Engineer: The target is an AsnC/Lrp transcription regulator ligand binding domain-containing protein from Gammaproteobacteria.

Target sequence: MGTMVGTCSVYFDDNPQYLDAALVVFVQIRLTRTSQDIFEEFTKSAYDLPEVQECYLVSGNFDYLIKARVADMAAYRQFLGETLLTLPGVQESTSYVVMEQVKETLALEVPY

Starting minibinder: GPRRIVTGELRLVYRDEKTGEEKRVTVILIGIAGDNEGEVRERMRRYLELILADLKRLYPNVERYEITN

The predicted pose of the binder on its target:
């Protein structure tokens, strides 16, 4: 039986086999600058990852912001170590596990 | 009772054997705790320690790491 705890942003479930709980993780990626093709290589690889829902090249102190969705913390651990860190050119990664989705929408007002 | 945000963080630095480049990994967990703050912090620490163990196994050239909780 999974437990939804209002005092914890990550659903720390006593039953690790509970499959409907999804973790959303935002990852800041900074790429190495030692290869001129690295941005293209990273983008091609990241695009194909099923865990990656969104991937943005951004301005600032890091290069990409990734939104990933995985089933639970065990899946996140595997994704981090065996997938994310193996992407081409990753020099730094910072993962933020989502505590609460306050709002998420793709709704747009359509002009008439 | 009053609820407060608790955080846990793993920072790890390792060296890529092929390129010699320093690589950095940070994982941040956030929780909200009331009267169960000790339990929340212990769960967070346990998960960060599991992540650390995974990364040390996969990337043996770890130069330094820190867990704050």
């Amino acid at each position: 039986m999974g437990t939804m705890v209002g005092t914890c942003s990550v659903y720390f479930d006593d039953n690790p086999q509970y499959l409907d709980a999804a973790l959303v993780v935002f990852v800041q990626i900074r790429l190495t600058r030692t290869s001129q093709d690295i941005f293209e290589e990273f983008t091609k690889s990241a695009y194909d990852l099923p865990e990656v829902q969104e991937c943005y090249l951004v301005s600032g102190n890091f290069d990409y912001l990734i939104k990933a969705r995985v089933a639970d913390m065990a899946a996140y651990r595997q994704f981090l170590g065996e997938t994310l860190l193996t992407l081409p050119g990753v020099q730094e990664s910072t993962s933020y596990v989502v505590m609460e989705q306050v709002k998420e929408t793709l709704a747009l007002e359509v002009p008439y | 009772g009053p609820r407060r945000i608790v955080t846990g963080e793993l920072r790890l630095v390792y060296r890529d054997e092929k390129t010699g480049e320093e690589k950095r990994v940070t994982v941040i967990l956030i929780g909200i705790a009331g009267d169960n703050e000790g339990e929340v912090r212990e769960r967070m620490r346990r998960y960060l320690e599991l992540i650390l163990a995974d990364l040390k196994r996969l990337y043996p050239n770890v130069e330094r790491y820190e867990i704050t909780n």

Analyst: All structures and binding outcomes here are computed, not measured.

Engineer: Is the binder with Gly31Trp, Ile32Val and Ile51Val expected to keep, gain or lose binding?

Analyst: Likely to lose a great deal. In the parent, Gly31 and Ile32 lie on the second strand, with Ile32 against target Met99, while Ile51 on the helix meets target Arg77. The variant cannot be placed reliably, so no single mutation can be blamed.

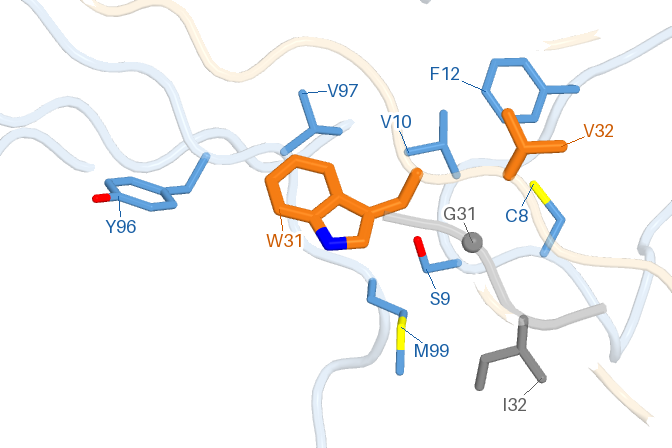
Gly31Trp and Ile32Val laid onto the parent's pose near target Val97 and Met99, with old side chains gray, new ones orange and target residues blue. Throughout, dashed lines are the polar contacts of just the one model drawn; some don't hold up in repeat predictions, and the text doesn't count them.

Engineer: I only have budget for improvements. Does Arg57Glu qualify?

Analyst: It doesn't; predicted binding is flat. Neither side chain at this helix position makes lasting contact with the target, which probably explains why reversing the charge matters little.

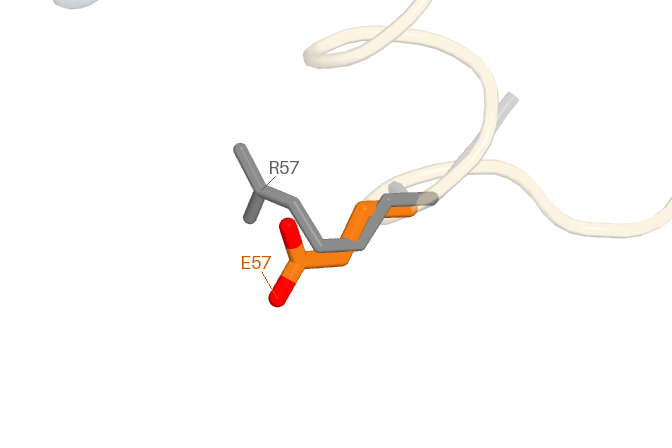
Arg57Glu, with no target residue close enough to draw.

Engineer: Does Gly31Ala with Ile32Leu and Leu50Ala bind more tightly than the parent?

Analyst: No, modelled binding is essentially unchanged. The binder shifts, its positions 30 and 32 leave target Met99, and Ala31 finds no partner. On the helix, Ala50 still reaches target Arg77. Those Met99 contacts appear dispensable here.

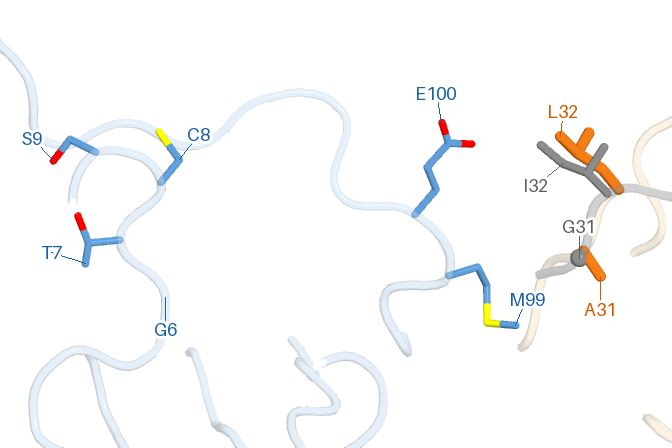
Ile32Leu and Gly31Ala near target Met99 and Glu100.

Engineer: What is the forecast for Ile51Trp?

Analyst: Likely to lose binding. Isoleucine touches target Arg77, and tryptophan adds Met73, Tyr76 and Leu80. However, binder Val25, Val27 and Ile32 lose their hold on target Leu80, Tyr76 and Met99, respectively. The large ring seems to gain its contacts at the strand's expense.

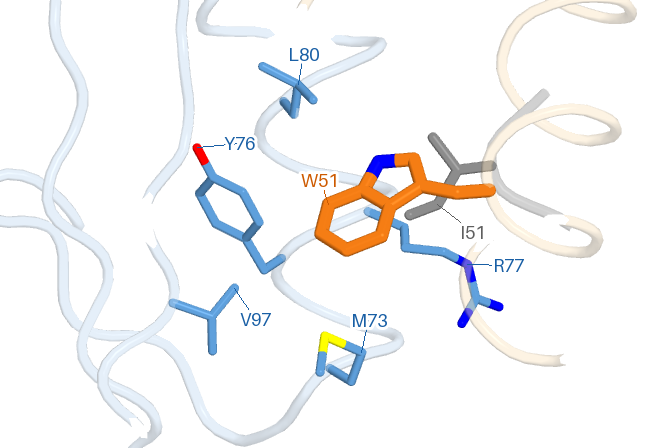
Ile51Trp among target Met73, Tyr76, Arg77 and Leu80.

Engineer: Would Ile28Phe, Val40Gln and Leu55Lys together earn a place in the budget?

Analyst: No; predicted binding drops sharply, with no dependable placement. The parent's Ile28 pairs through its backbone with target Ser95 and Val97 and rests against Tyr96, while Val40 has no steady partner. Leu55 covers target Leu80, so a charge at that hydrophobic spot is a plausible but unproven cause.

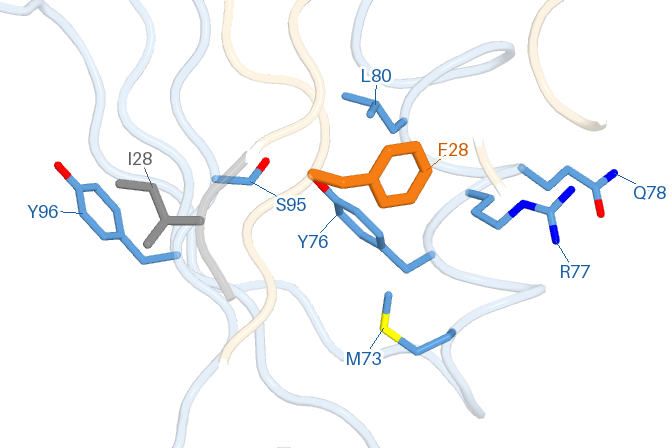
Ile28Phe laid onto the parent's pose near target Ser95 and Tyr96.

Engineer: Is binding tighter with Arg24Met, Ile32Glu and Ile51Leu?

Analyst: No, it is predicted to be weaker, and the binder moves. Met24 keeps the backbone hydrogen bonds to target Gln91 and Ser93 but gives up arginine's contact with Glu92. Glu32 leaves target Met99 and grazes the like-charged Glu100, while Leu51 adds target Leu80. Either of the first two could be costly.

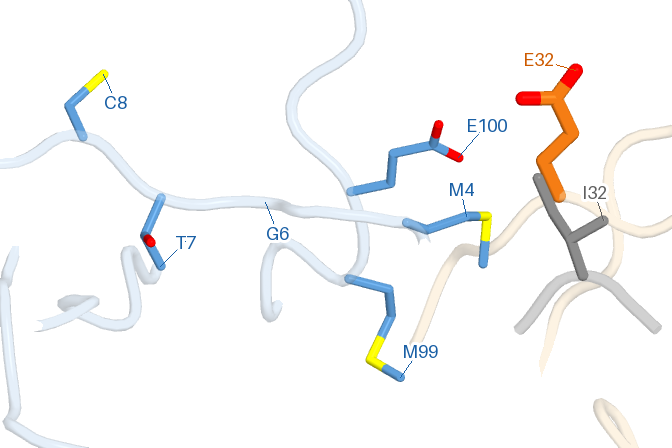
Ile32Glu near target Met99 and Glu100.

Engineer: Should Glu22Leu with Thr26Ser and Asp54Ile keep, gain or lose binding?

Analyst: Likely to lose heavily, and its position on the target is uncertain. In the parent, Glu22 only brushes target Gln91, Thr26 sits against target Thr94, and Asp54 forms a salt bridge with target Arg77. Isoleucine cannot make that bridge, which may contribute.

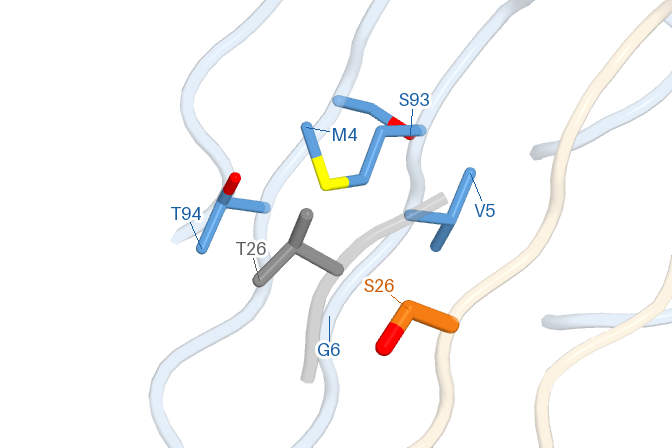
Thr26Ser near target Ser93 and Thr94.

Engineer: Does Arg43Tyr qualify as an improvement?

Analyst: It doesn't; computed binding stays level. Both side chains reach from the helix to target Phe12, but tyrosine drops the salt bridge to target Asp14. That bridge apparently adds little.

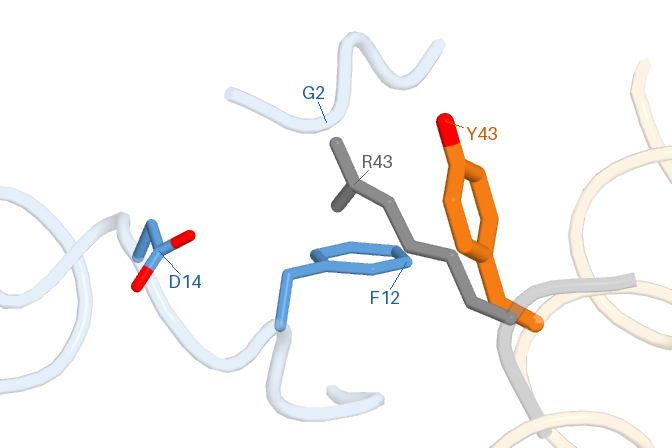
Arg43Tyr near target Phe12 and Asp14.

Engineer: Do Ile28Leu, Asn36Gln and Tyr59Trp together bind more tightly than the parent?

Analyst: No, modelled binding is weaker. Leu28 stays against target Tyr96 but loses the backbone bond to Val97, and loop position 36 remains out of contact. Trp59 touches target Leu85 and Thr86 without tyrosine's hydrogen bond to the Gly81 backbone. Other strand contacts go too, and a new salt bridge from binder Arg24 to target Glu92 evidently does not compensate.

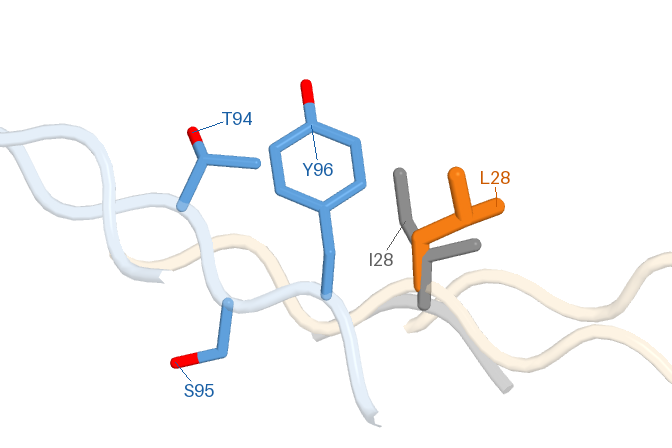
Ile28Leu beside target Ser95 and Tyr96.

Engineer: What would you expect from Val40Phe?

Analyst: Likely to keep about the same binding. The ring extends from the helix to target Val10, where valine made no steady contact, and the binder shifts. That extra hydrophobic contact brings no clear benefit.

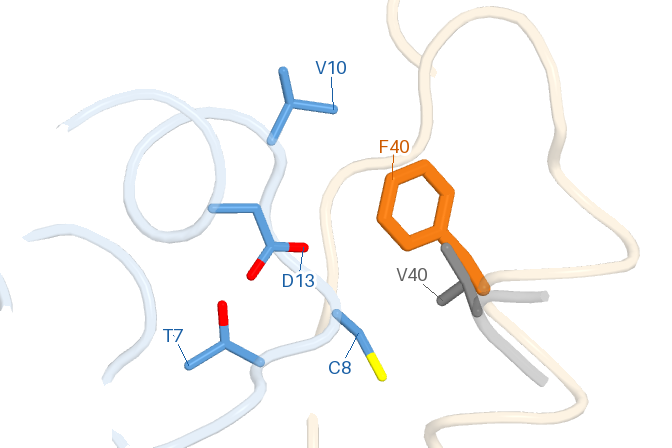
Val40Phe near target Val10.

Engineer: Is Thr26Ser with Gly31Phe and Asp54Gly worth funding?

Analyst: No; predicted binding goes down. Ser26 preserves threonine's contacts, and Phe31 gains target Leu19 and Met99. Gly54 abandons the salt bridge to target Arg77, and glycine also tends to destabilize helices. Both replacements of Asp54 accompany losses, though neither comes alone.

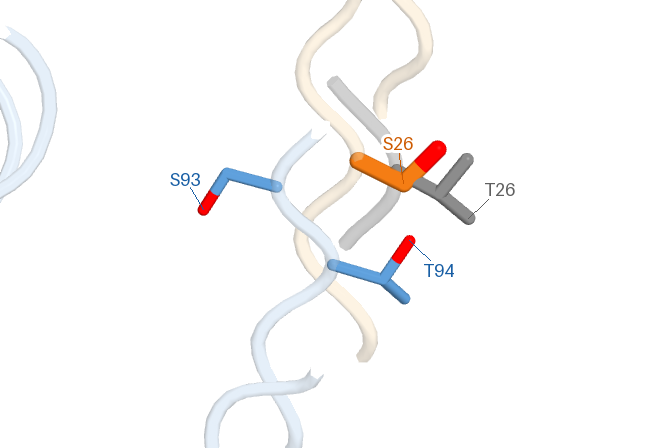
Thr26Ser beside target Ser93 and Thr94.

Engineer: Does Tyr59Trp on its own tighten binding?

Analyst: No, the prediction is weaker binding. This loop residue still touches target Leu85, but the hydrogen bond to the target's Gly81 backbone disappears and the binder shifts. That points to tyrosine's hydroxyl as an anchor.

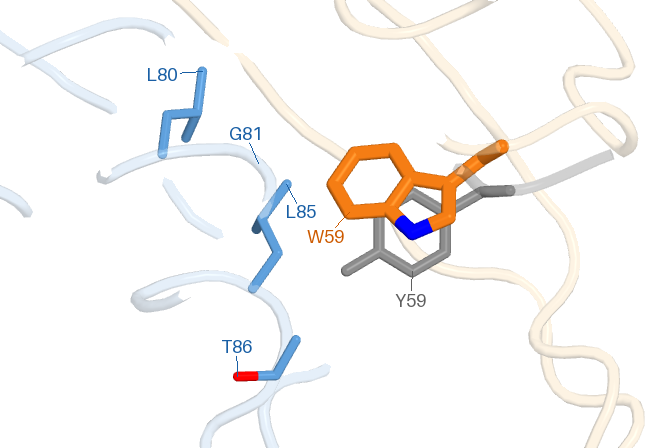
Tyr59Trp near target Gly81 and Leu85.

Engineer: And is Tyr59Leu expected to keep, gain or lose binding?

Analyst: Likely to lose it. Again target Leu85 stays in contact, the Gly81 bond goes and the binder moves. With a larger and a smaller hydrophobic residue both falling short, the missing hydrogen bond is a likelier cause than size.

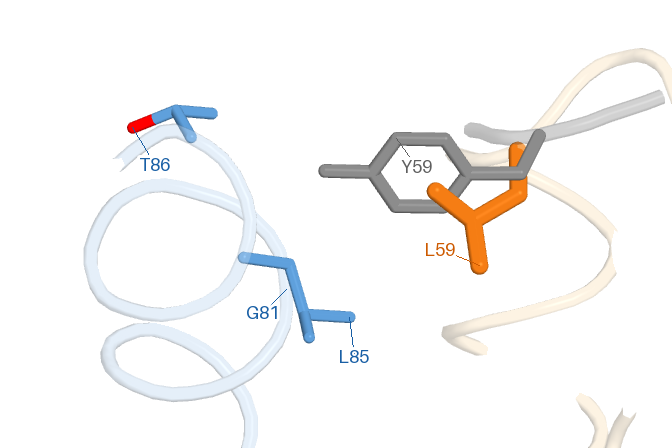
Tyr59Leu near target Gly81 and Leu85.

Engineer: Does Gly8Ser with Gly31Trp and Ile32Val make the budget?

Analyst: It does; predicted binding goes up, and this becomes the parent. Ser8, on the first strand, has no steady target contact, while Trp31 and Val32 just skim target Met99 and Glu100. The binder resettles, bringing its Met44 against Met99 in place of Ile30 and losing Glu21's hydrogen bonds to target Thr32 and Thr34.

These contacts don't explain the gain. The first trial shares two of the mutations, with Ile51Val in place of Gly8Ser, so their effect seems to depend on context.

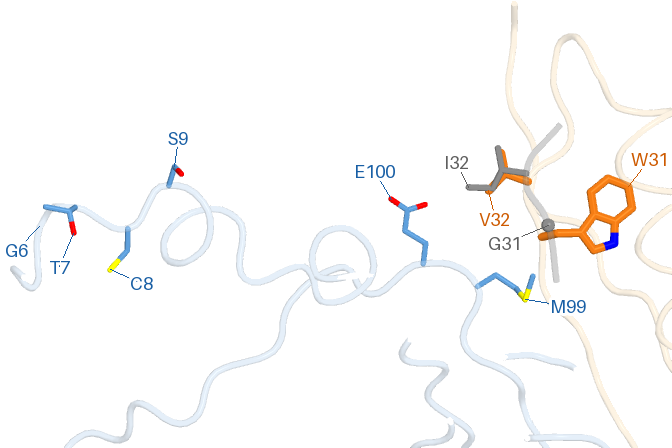
Ile32Val and Gly31Trp near target Met99 and Glu100.

Engineer: Does adding Tyr14Met, Leu50Ile and Ile51Tyr give tighter binding than this parent?

Analyst: No, modelled binding is far weaker, and no trustworthy arrangement emerges. The parent's Tyr14, on the first strand, lightly touches target Leu85. Its Leu50 and Ile51 meet target Arg77, with Ile51 also against Tyr76. A large ring at 51 may crowd this site, as tryptophan seems to, but the mutations are not separated.

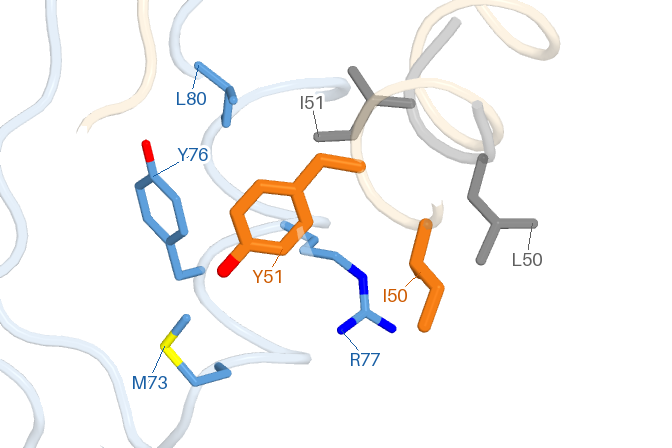
Ile51Tyr and Leu50Ile near target Tyr76 and Arg77.

Engineer: What is the outlook for Val25Ala, Leu55His and Leu58Phe together?

Analyst: Likely to lose much of the binding. Val25 nestles against target Leu80 and Leu85, whereas alanine leaves the first and scarcely reaches the second. His55 touches both, and Phe58 keeps leucine's contacts with target Gly81 and Glu82. The binder shifts, and its residues 27 to 29 lose contacts with target Tyr76 and Val97. Disturbing this hydrophobic cluster may loosen the strand.

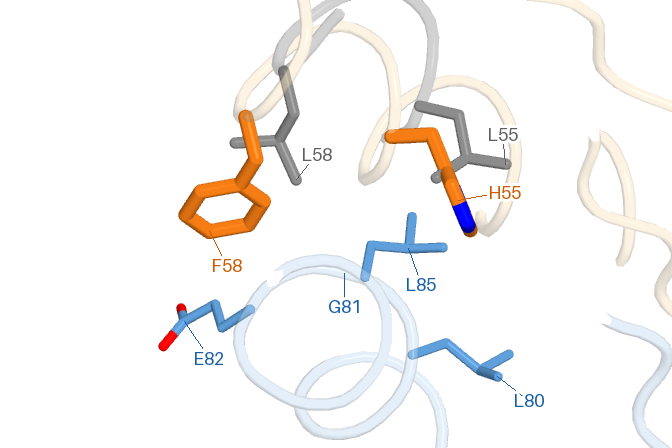
Leu58Phe and Leu55His near target Leu80, Gly81, Glu82 and Leu85.

Engineer: Can I justify spending on Arg24Gln?

Analyst: No; computed binding goes down. The backbone bonds to target Gln91 and Ser93 survive, but the contact with Glu92 goes, as with methionine, and binder Met44 leaves target Met99. A long, positive side chain probably suits that acidic neighbor.

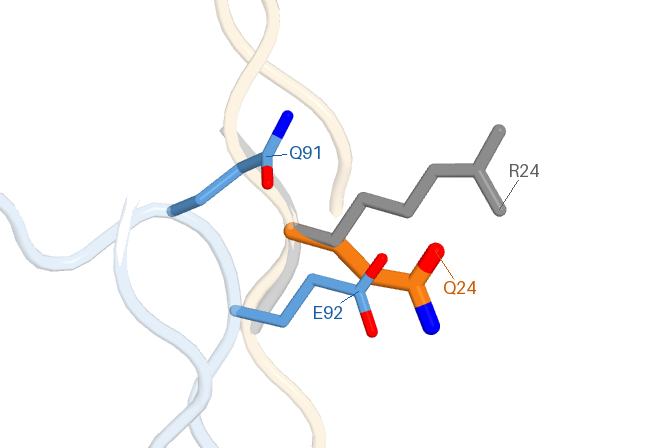
Arg24Gln beside target Gln91 and Glu92.

Engineer: Do Arg3Glu, Tyr47Glu and Ile51Val together bind more tightly?

Analyst: Yes, they are predicted to, and all three carry forward. Loop position 3 loses a faint contact with target Glu100. On the helix, Glu47 keeps tyrosine's contact with target Met73, and Val51 keeps Arg77 but releases Tyr76. Negative charge near that arginine may help, though the contacts show no clear cause and no mutation is isolated.

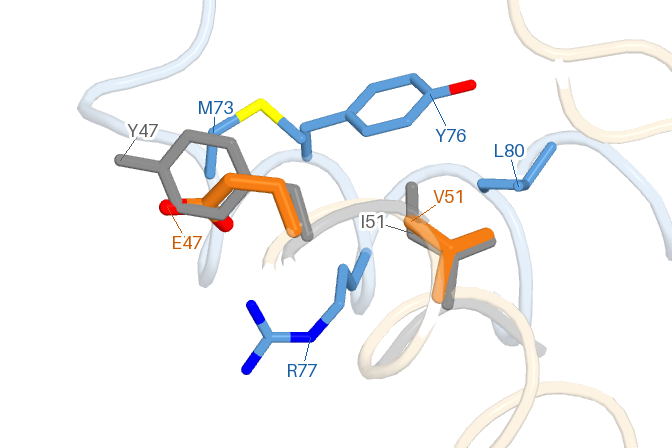
Ile51Val and Tyr47Glu near target Met73, Tyr76 and Arg77.

Engineer: Is Thr26Asn expected to keep, gain or lose binding?

Analyst: Likely to gain, so it is kept. Asparagine retains the backbone pairing with target Ser93 and Ser95 and the contact with Thr94, while adding hydrogen bonds to Glu92 and Thr94. Its amide can both donate and accept hydrogen bonds, which plausibly suits this polar face of the target strand.

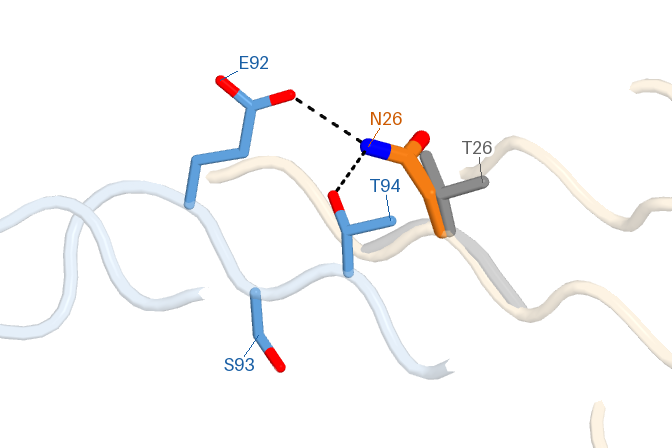
Thr26Asn beside target Glu92, Ser93 and Thr94.

Engineer: Which design comes out best overall?

Analyst: That one, with Arg3Glu, Gly8Ser, Thr26Asn, Gly31Trp, Ile32Val, Tyr47Glu and Ile51Val. It is predicted to bind far better than the start, with a confidently modelled interface.

Final sequence: GPERIVTSELRLVYRDEKTGEEKRVNVILIWVAGDNEGEVRERMRRELELVLADLKRLYPNVERYEITN

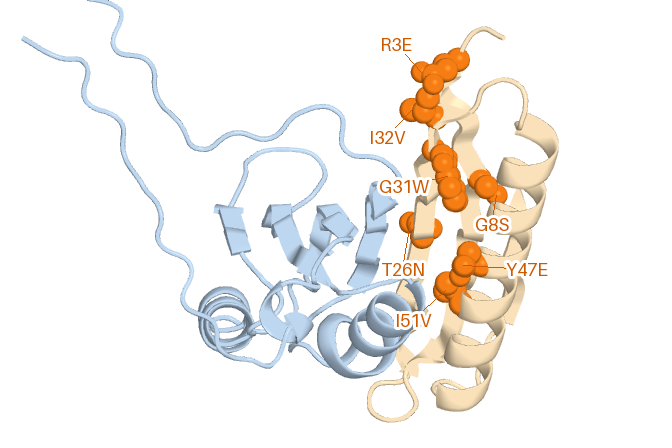
The final complex, with the target pale blue, the binder pale orange and side chains that differ from the start as orange spheres.

Engineer: What does this target want from a binder?

Analyst: The predictions favor a strand paired with the target's own, using backbone bonds from binder positions 24, 26, 28 and 30 to the target stretch from Gln91 to Met99. On one face, they favor arginine at 24 beside target Glu92, asparagine at 26 bonding to Glu92 and Thr94, and isoleucines at 28 and 30 against Tyr96. On the other, hydrophobic Val25, Val27 and Leu29 meet target Met73, Tyr76, Leu80, Leu85 and Val97, with binder Trp31 against Met99.

From the binder's helix, they favor acidic residues at 47 and 54, both forming salt bridges with target Arg77 in the final model. Moderately sized hydrophobic residues at 50, 51, 55 and 58 lie along the target helix, and binder Tyr59 hydrogen-bonds to the target's Gly81 backbone.

The clearest things to avoid, because single mutations show them, are tryptophan at binder position 51, glutamine at 24 and hydrophobic replacements for Tyr59. Combined mutations also warn against shrinking Val25, making 55 polar or removing Asp54. The changes at 40, 43 and 57 make little predicted difference, so extra contact alone is a poor guide here.